Interviewer: An arginine on one of the target's helices sits ringed by antibody side chains. The target is 8054_t:CDS:1 from Ambispora, possibly just one domain of it.

Target: MTVHTILLIQKTNSRSTRTWFDYSTVALATEAIIAMHEARLTEQYPNLSHINYSVDQLLSFIDEHQEFHALVYDQNLKAYMPRDRNWVKEKVVGHLRRNLQQQNSMELDQPTKEKL

Starting antibody Fv: VH: EVKLHQSGAELVNPGASVKISCKAPGYSSTYPYIEWVKQRPGHGLEWIGEIDTDNGETNYNEKFKDKATFTADTSSNTAYMQLSSLTSDDSAVYYCAKFYFAYWGQGTTVTVSS VL: DIELTQSPSSMYASLGERVTITCKASQDVNGFFNWFQQKPGKSPKTLIYHTKRLNDGVPSRFSGSGSGQDYSLIISSLEFEDMGIYYCLQSLFSPFTFGGGTKLELK

Folding the sequences together gives this model.
């Protein structure tokens, strides 16, 4: 409801790969970006039940796209504010950090994970 | 490059408080986290905590939670750290920084008189 | 707290030498690992963030590598301006923690 977020993505230099997604919050947008990265890893490694990746690998996923930025609604201005690739990266890193802090305390050294 | 500018050196009495400012020149909405760091000879570098300048959320090192208080003023692009109940152990150089973008303030020396 | 064991604590090296500084975290920090340089009387300068990403304006002779608990900073060919103290930092688990530093001196 409060911070409508539009992701603007172009995968290659071809304009036919341009697309967009919208989310009701910034947090949902960052979750979706992480899910896109994880879905791609699952396609590349379909025999693994769980895939470990580093923060650098997530950031590389974003950098592989020709364009990757956002428009974020600002209620005070009643307008969408452009947010560049670096802003997107910082928000996604913050979200990944929180996920890992929570997961690590609960996983108790699971040996079945594969590292990339 | 964007530089973080800190307020000047402080010479203060024990038991007093000091407030250090950290300003980004111009608008800086792309840098939501400001980190605060303490440096003393013999004690290395210590992370005090951070503030998210987008929403005002703070995360303190437990060691400093009763010593430091972070605030931010988005209209002036300025973050603040207040140090309270100063003792000689608080004499140090204090930095504001962003770890991911290589911007550190010039440092603020706080000297608590003996 | 996560302990960072930085090695060596000091070293001498000659101009043009390859220099490697290592840092081991007490648990997996998933690449949230950073390297700083500090010269006498100056504030720290970030060289490498997130394991291997070179900060703007940092010479390409600097590089980073590592994963999990083990991280390295490499200077491919030492220059006179590279002398100073180098620190590692993990930025995943609160409180964020620094290594003890490596003093790099010209031989």

What surrounds that arginine?

Designer: The target's Arg97 lies against light Phe32, light Leu92 and light Phe96, while the heavy chain reaches toward the target's Glu90 and Lys91. Residues not labelled heavy or light belong to the target, and numbering is sequential along each chain. All structures and outcomes here are computed, and none has been tested experimentally.

Interviewer: The first step is heavy T30N in CDR-H1, where the threonine only grazes Trp87. What happens?

Designer: Predicted affinity is higher. The asparagine hydrogen-bonds to the side chain and backbone of Asp84, rests against Asp84 and Trp87, and forms a backbone-to-backbone bond with Trp87. Heavy Tyr31 also engages Asn86. The amide probably anchors the loop, and this becomes the best design so far.

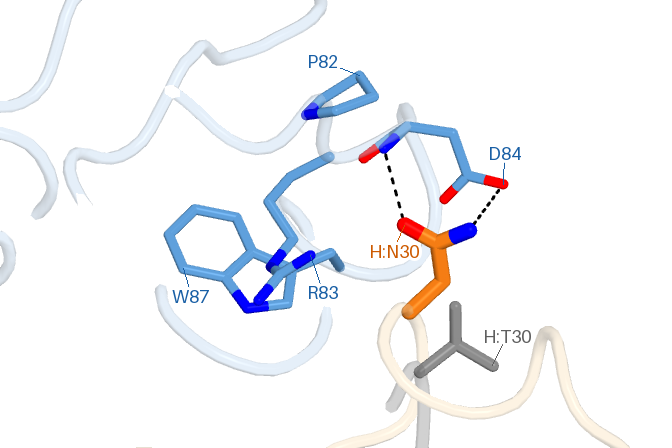
Heavy T30N near Asp84 and Trp87, with the old side chain gray, the new one orange and target residues blue. In every panel, a dashed line is a polar contact in that particular model; the discussion ignores those that don't recur across predictions.

Interviewer: And heavy N30D, replacing that asparagine bonded to Asp84 and Trp87?

Designer: It is predicted to weaken binding. The backbone bond with Trp87 survives, but those to Asp84 go, as does a salt bridge between light Asp28 and Lys115. Aspartate lacks the amide's donor hydrogens and likely repels Asp84, so asparagine stays.

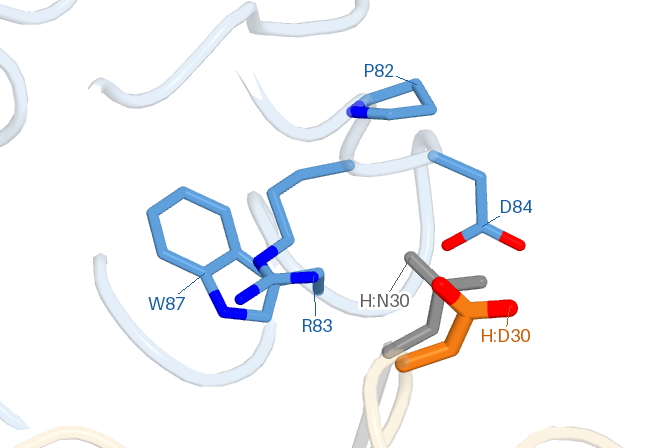
Heavy N30D beside the target's Asp84 and Trp87.

Interviewer: Light Phe32 in CDR-L1 nestles among Val55, Val93, Leu96, Arg97 and Leu100. What does light F32Y do?

Designer: The predicted effect is strongly negative. No reliable binding arrangement emerges, so there are no new contacts to describe. This greasy pocket may have neither room nor a partner for a hydroxyl.

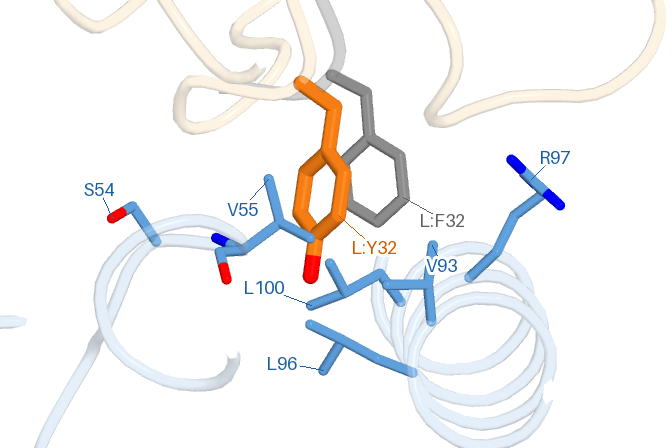
Light F32Y overlaid on the earlier pose, with Val55, Val93, Leu96, Arg97 and Leu100.

Interviewer: What about light F32K, in the same pocket?

Designer: That is predicted to be very harmful, and again the antibody cannot be placed with confidence. Lysine would put a positive charge among hydrocarbons and next to Arg97. Both results suggest a preference for a wholly nonpolar side chain, and phenylalanine remains.

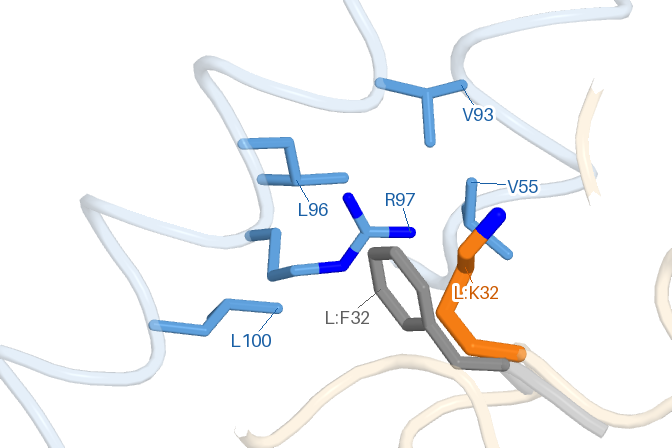
Light F32K overlaid on the earlier pose, with Val55, Val93, Leu96, Arg97 and Leu100.

Interviewer: In CDR-H3, heavy Phe99 leans on Glu90 and bonds to it through its own backbone. How does heavy F99H fare?

Designer: It is predicted to be harmless, with no clear gain. Histidine hydrogen-bonds to Glu90, and its flat ring may be a fair stand-in for the phenyl ring. The best design so far keeps phenylalanine.

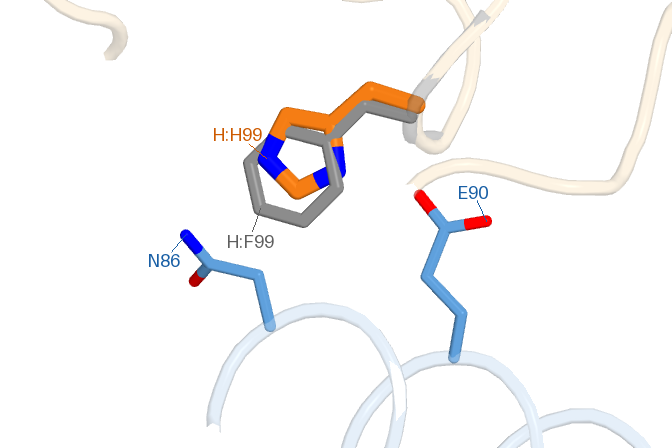
Heavy F99H near the target's Asn86 and Glu90.

Interviewer: Light Gly31 just brushes Val55. What comes of light G31P?

Designer: Predicted affinity is far lower, and the complex has no trustworthy geometry. So faint a contact does not explain that. Proline restricts the backbone and may distort the loop between light Asn30 and light Phe32, which both grip the target. Glycine stays.

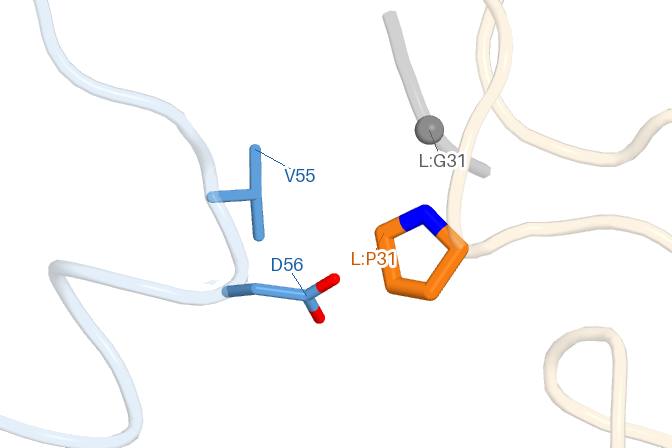
Light G31P beside the target's Val55 and Asp56.

Interviewer: Back at heavy Phe99, against Glu90, what does heavy F99D give?

Designer: It is predicted to weaken binding greatly, with no dependable placement on the target. Aspartate removes the ring and would bring a negative charge close to Glu90, a plausible source of repulsion. The mutation is dropped.

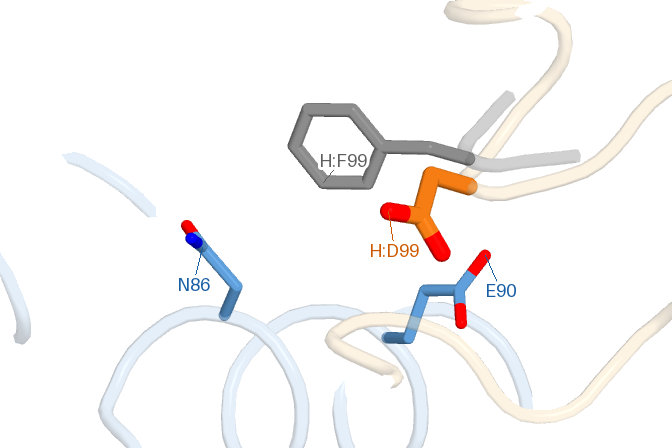
Heavy F99D overlaid on the earlier pose, near Asn86 and Glu90.

Interviewer: Its neighbor, heavy Tyr100, now hydrogen-bonds to the backbone of Glu90 and lies against Glu90 and Val93. And heavy Y100F?

Designer: The predicted effect is strongly positive. The hydrogen bond goes, but the ring contacts Lys89 as well as Glu90 and Val93. Heavy Asn30 loses its packing against Trp87. Burying the hydroxyl may have cost more than its bond repaid, whereas a plain ring suits valine and the hydrocarbon stems of the charged residues. This joins heavy T30N in the best design so far.

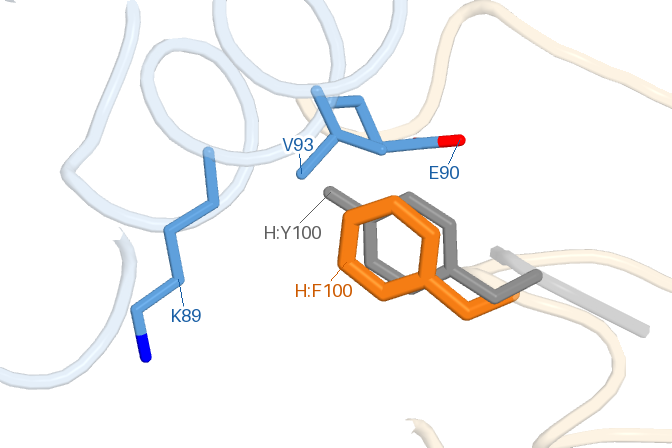
Heavy Y100F among the target's Lys89, Glu90 and Val93.

Interviewer: Light His50 in CDR-L2 touches Val55, Leu59 and Val93. How does light H50Y compare?

Designer: Predicted affinity is lower. Tyrosine keeps those partners and adds a hydrogen bond to Arg97, so the contacts alone do not account for the decline. Perhaps the larger ring crowds this patch. Histidine is retained.

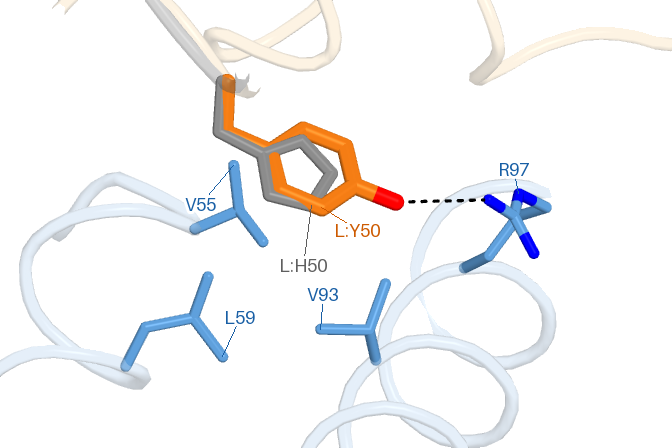
Light H50Y with the target's Val55, Leu59, Val93 and Arg97.

Interviewer: In the current design, heavy Phe99 rests on Asn86 and Glu90. What about heavy F99Q?

Designer: It is predicted to be harmful. Glutamine loses Asn86 and hardly reaches Glu90. Since histidine was tolerated, the likely trouble is the missing flat ring more than polarity itself.

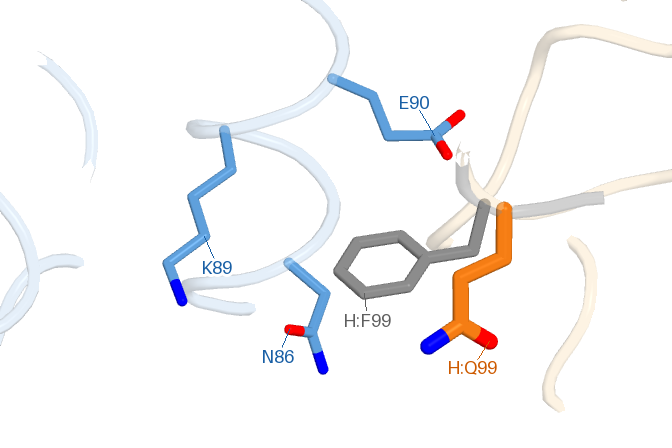
Heavy F99Q near the target's Asn86, Lys89 and Glu90.

Interviewer: Heavy F100L changes the ring that covers Lys89, Glu90 and Val93. What follows?

Designer: Predicted affinity is much lower. Leucine holds Lys89 and Glu90 but loses Val93. Heavy Phe99 slips off Asn86 and Glu90, and heavy Asn30 loses a bond to Asp84, although heavy Tyr33 and heavy Phe101 gain contacts. Being hydrophobic seems insufficient without the ring's reach, so phenylalanine stays.

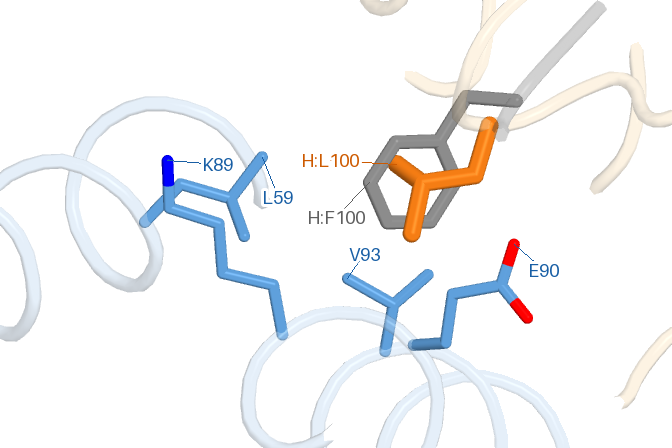
Heavy F100L with the target's Leu59, Lys89, Glu90 and Val93.

Interviewer: And heavy F99T, replacing the ring against Asn86 and Glu90?

Designer: This step is predicted to weaken binding sharply. Threonine only skims Glu90, and a new contact between heavy Tyr31 and Glu90 does not compensate. A short, branched side chain probably cannot cover the same surface. Heavy Phe99 remains.

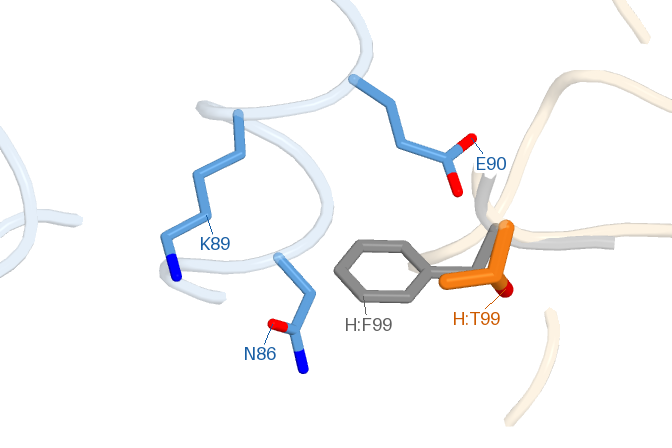
Heavy F99T near the target's Asn86, Lys89 and Glu90.

Interviewer: Heavy Pro32 in CDR-H1 fits against Trp87, Glu90 and Lys91. What does heavy P32R do?

Designer: The mutation is predicted to be very harmful. Arginine bonds to Glu90 through its backbone, without forming a salt bridge, and the proline's packing is gone. Heavy Glu50 gains a salt bridge with Arg97, but heavy Asn30 loses its bonds to the backbones of Asp84 and Trp87. The long side chain likely displaces the loop.

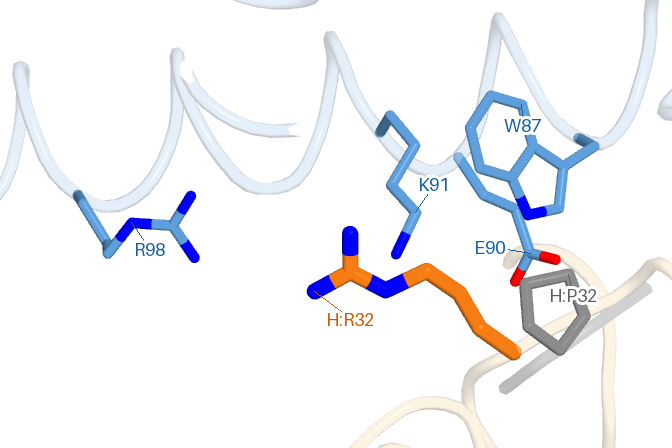
Heavy P32R with the target's Trp87, Glu90, Lys91 and Arg98.

Interviewer: What about heavy P32A, at that same spot against Trp87, Glu90 and Lys91?

Designer: The predicted effect is negative, though less so than with arginine. Alanine touches only Glu90. Heavy Asp54 picks up a salt bridge with Arg83, yet heavy Asn30 loses its bonds to Asp84 and Trp87. Both replacements disturb that anchor, suggesting that proline shapes the loop as well as filling space, and it is kept.

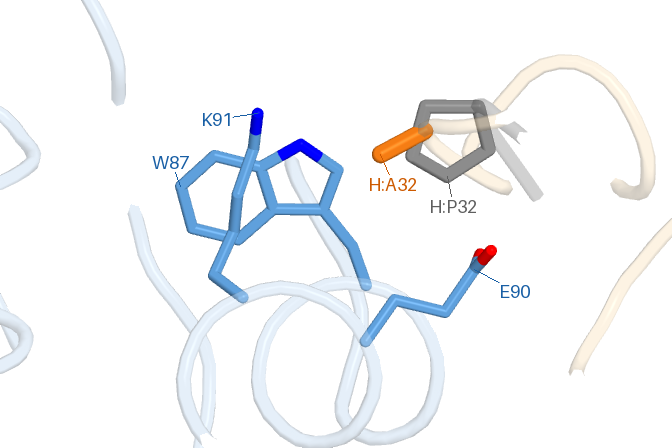
Heavy P32A beside the target's Trp87, Glu90 and Lys91.

Interviewer: Light Lys52 in CDR-L2 lies against Asp56 and forms a salt bridge with it. How does light K52Q turn out?

Designer: Predicted affinity is about unchanged. Glutamine stays against Asp56 and hydrogen-bonds to it. The charge may be dispensable because light Arg53 also pairs with Asp56. With no gain, lysine stays.

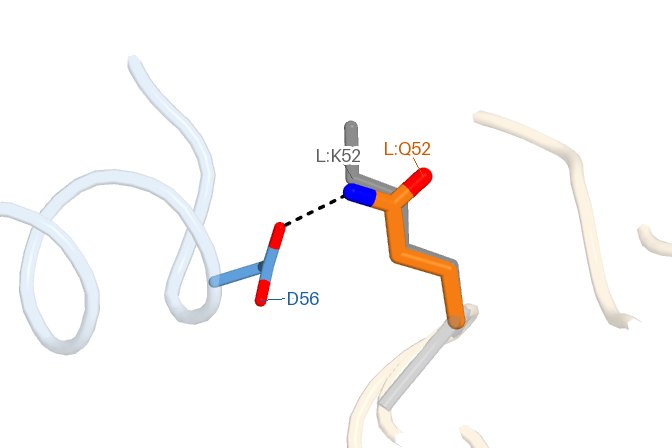
Light K52Q beside the target's Asp56.

Interviewer: Which design is best overall?

Designer: The one carrying heavy T30N/Y100F. Its predicted affinity is far higher than the starting antibody's, and its interface is modelled with confidence.

Final antibody Fv: VH: EVKLHQSGAELVNPGASVKISCKAPGYSSNYPYIEWVKQRPGHGLEWIGEIDTDNGETNYNEKFKDKATFTADTSSNTAYMQLSSLTSDDSAVYYCAKFFFAYWGQGTTVTVSS VL: DIELTQSPSSMYASLGERVTITCKASQDVNGFFNWFQQKPGKSPKTLIYHTKRLNDGVPSRFSGSGSGQDYSLIISSLEFEDMGIYYCLQSLFSPFTFGGGTKLELK

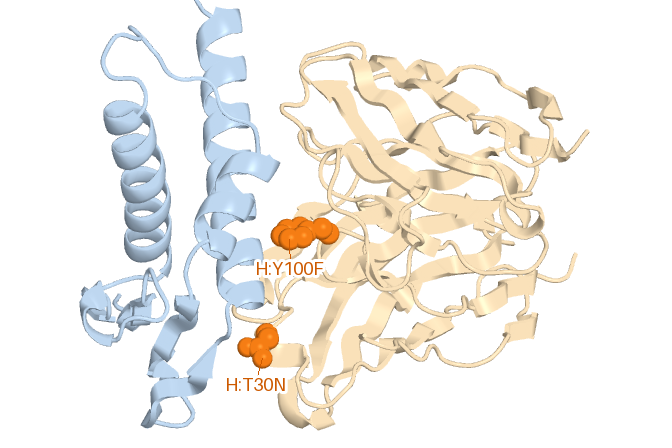
The final complex, with the target pale blue, the antibody pale orange and side chains that differ from the start as orange spheres.

Interviewer: So what does this target want from a binder?

Designer: The predictions favor plain phenyl rings at light 32, in the pocket of Val55, Val93, Leu96, Arg97 and Leu100, and at heavy 100, across Lys89, Glu90 and Val93. Heavy 99 does best with a flat ring, phenylalanine or histidine, against Glu90. Heavy 30 wants a neutral amide facing Asp84, supported by proline at heavy 32. Glycine suits light 31, histidine suits light 50, and either lysine or glutamine serves at light 52.

Salt bridges from heavy Asp52 and heavy Asp54 to Lys91, and from light Arg53 to Asp56 and Asp63, also support the modelled interface, as does CDR-L3 along Arg97 to Asn104, though no step probes them.

The predictions disfavor acids at heavy 30 and heavy 99, charge at light 32, proline at light 31, leucine at heavy 100, and tyrosine at light 32, light 50 or heavy 100. On this surface, a close fit appears to matter more than an extra hydrogen bond.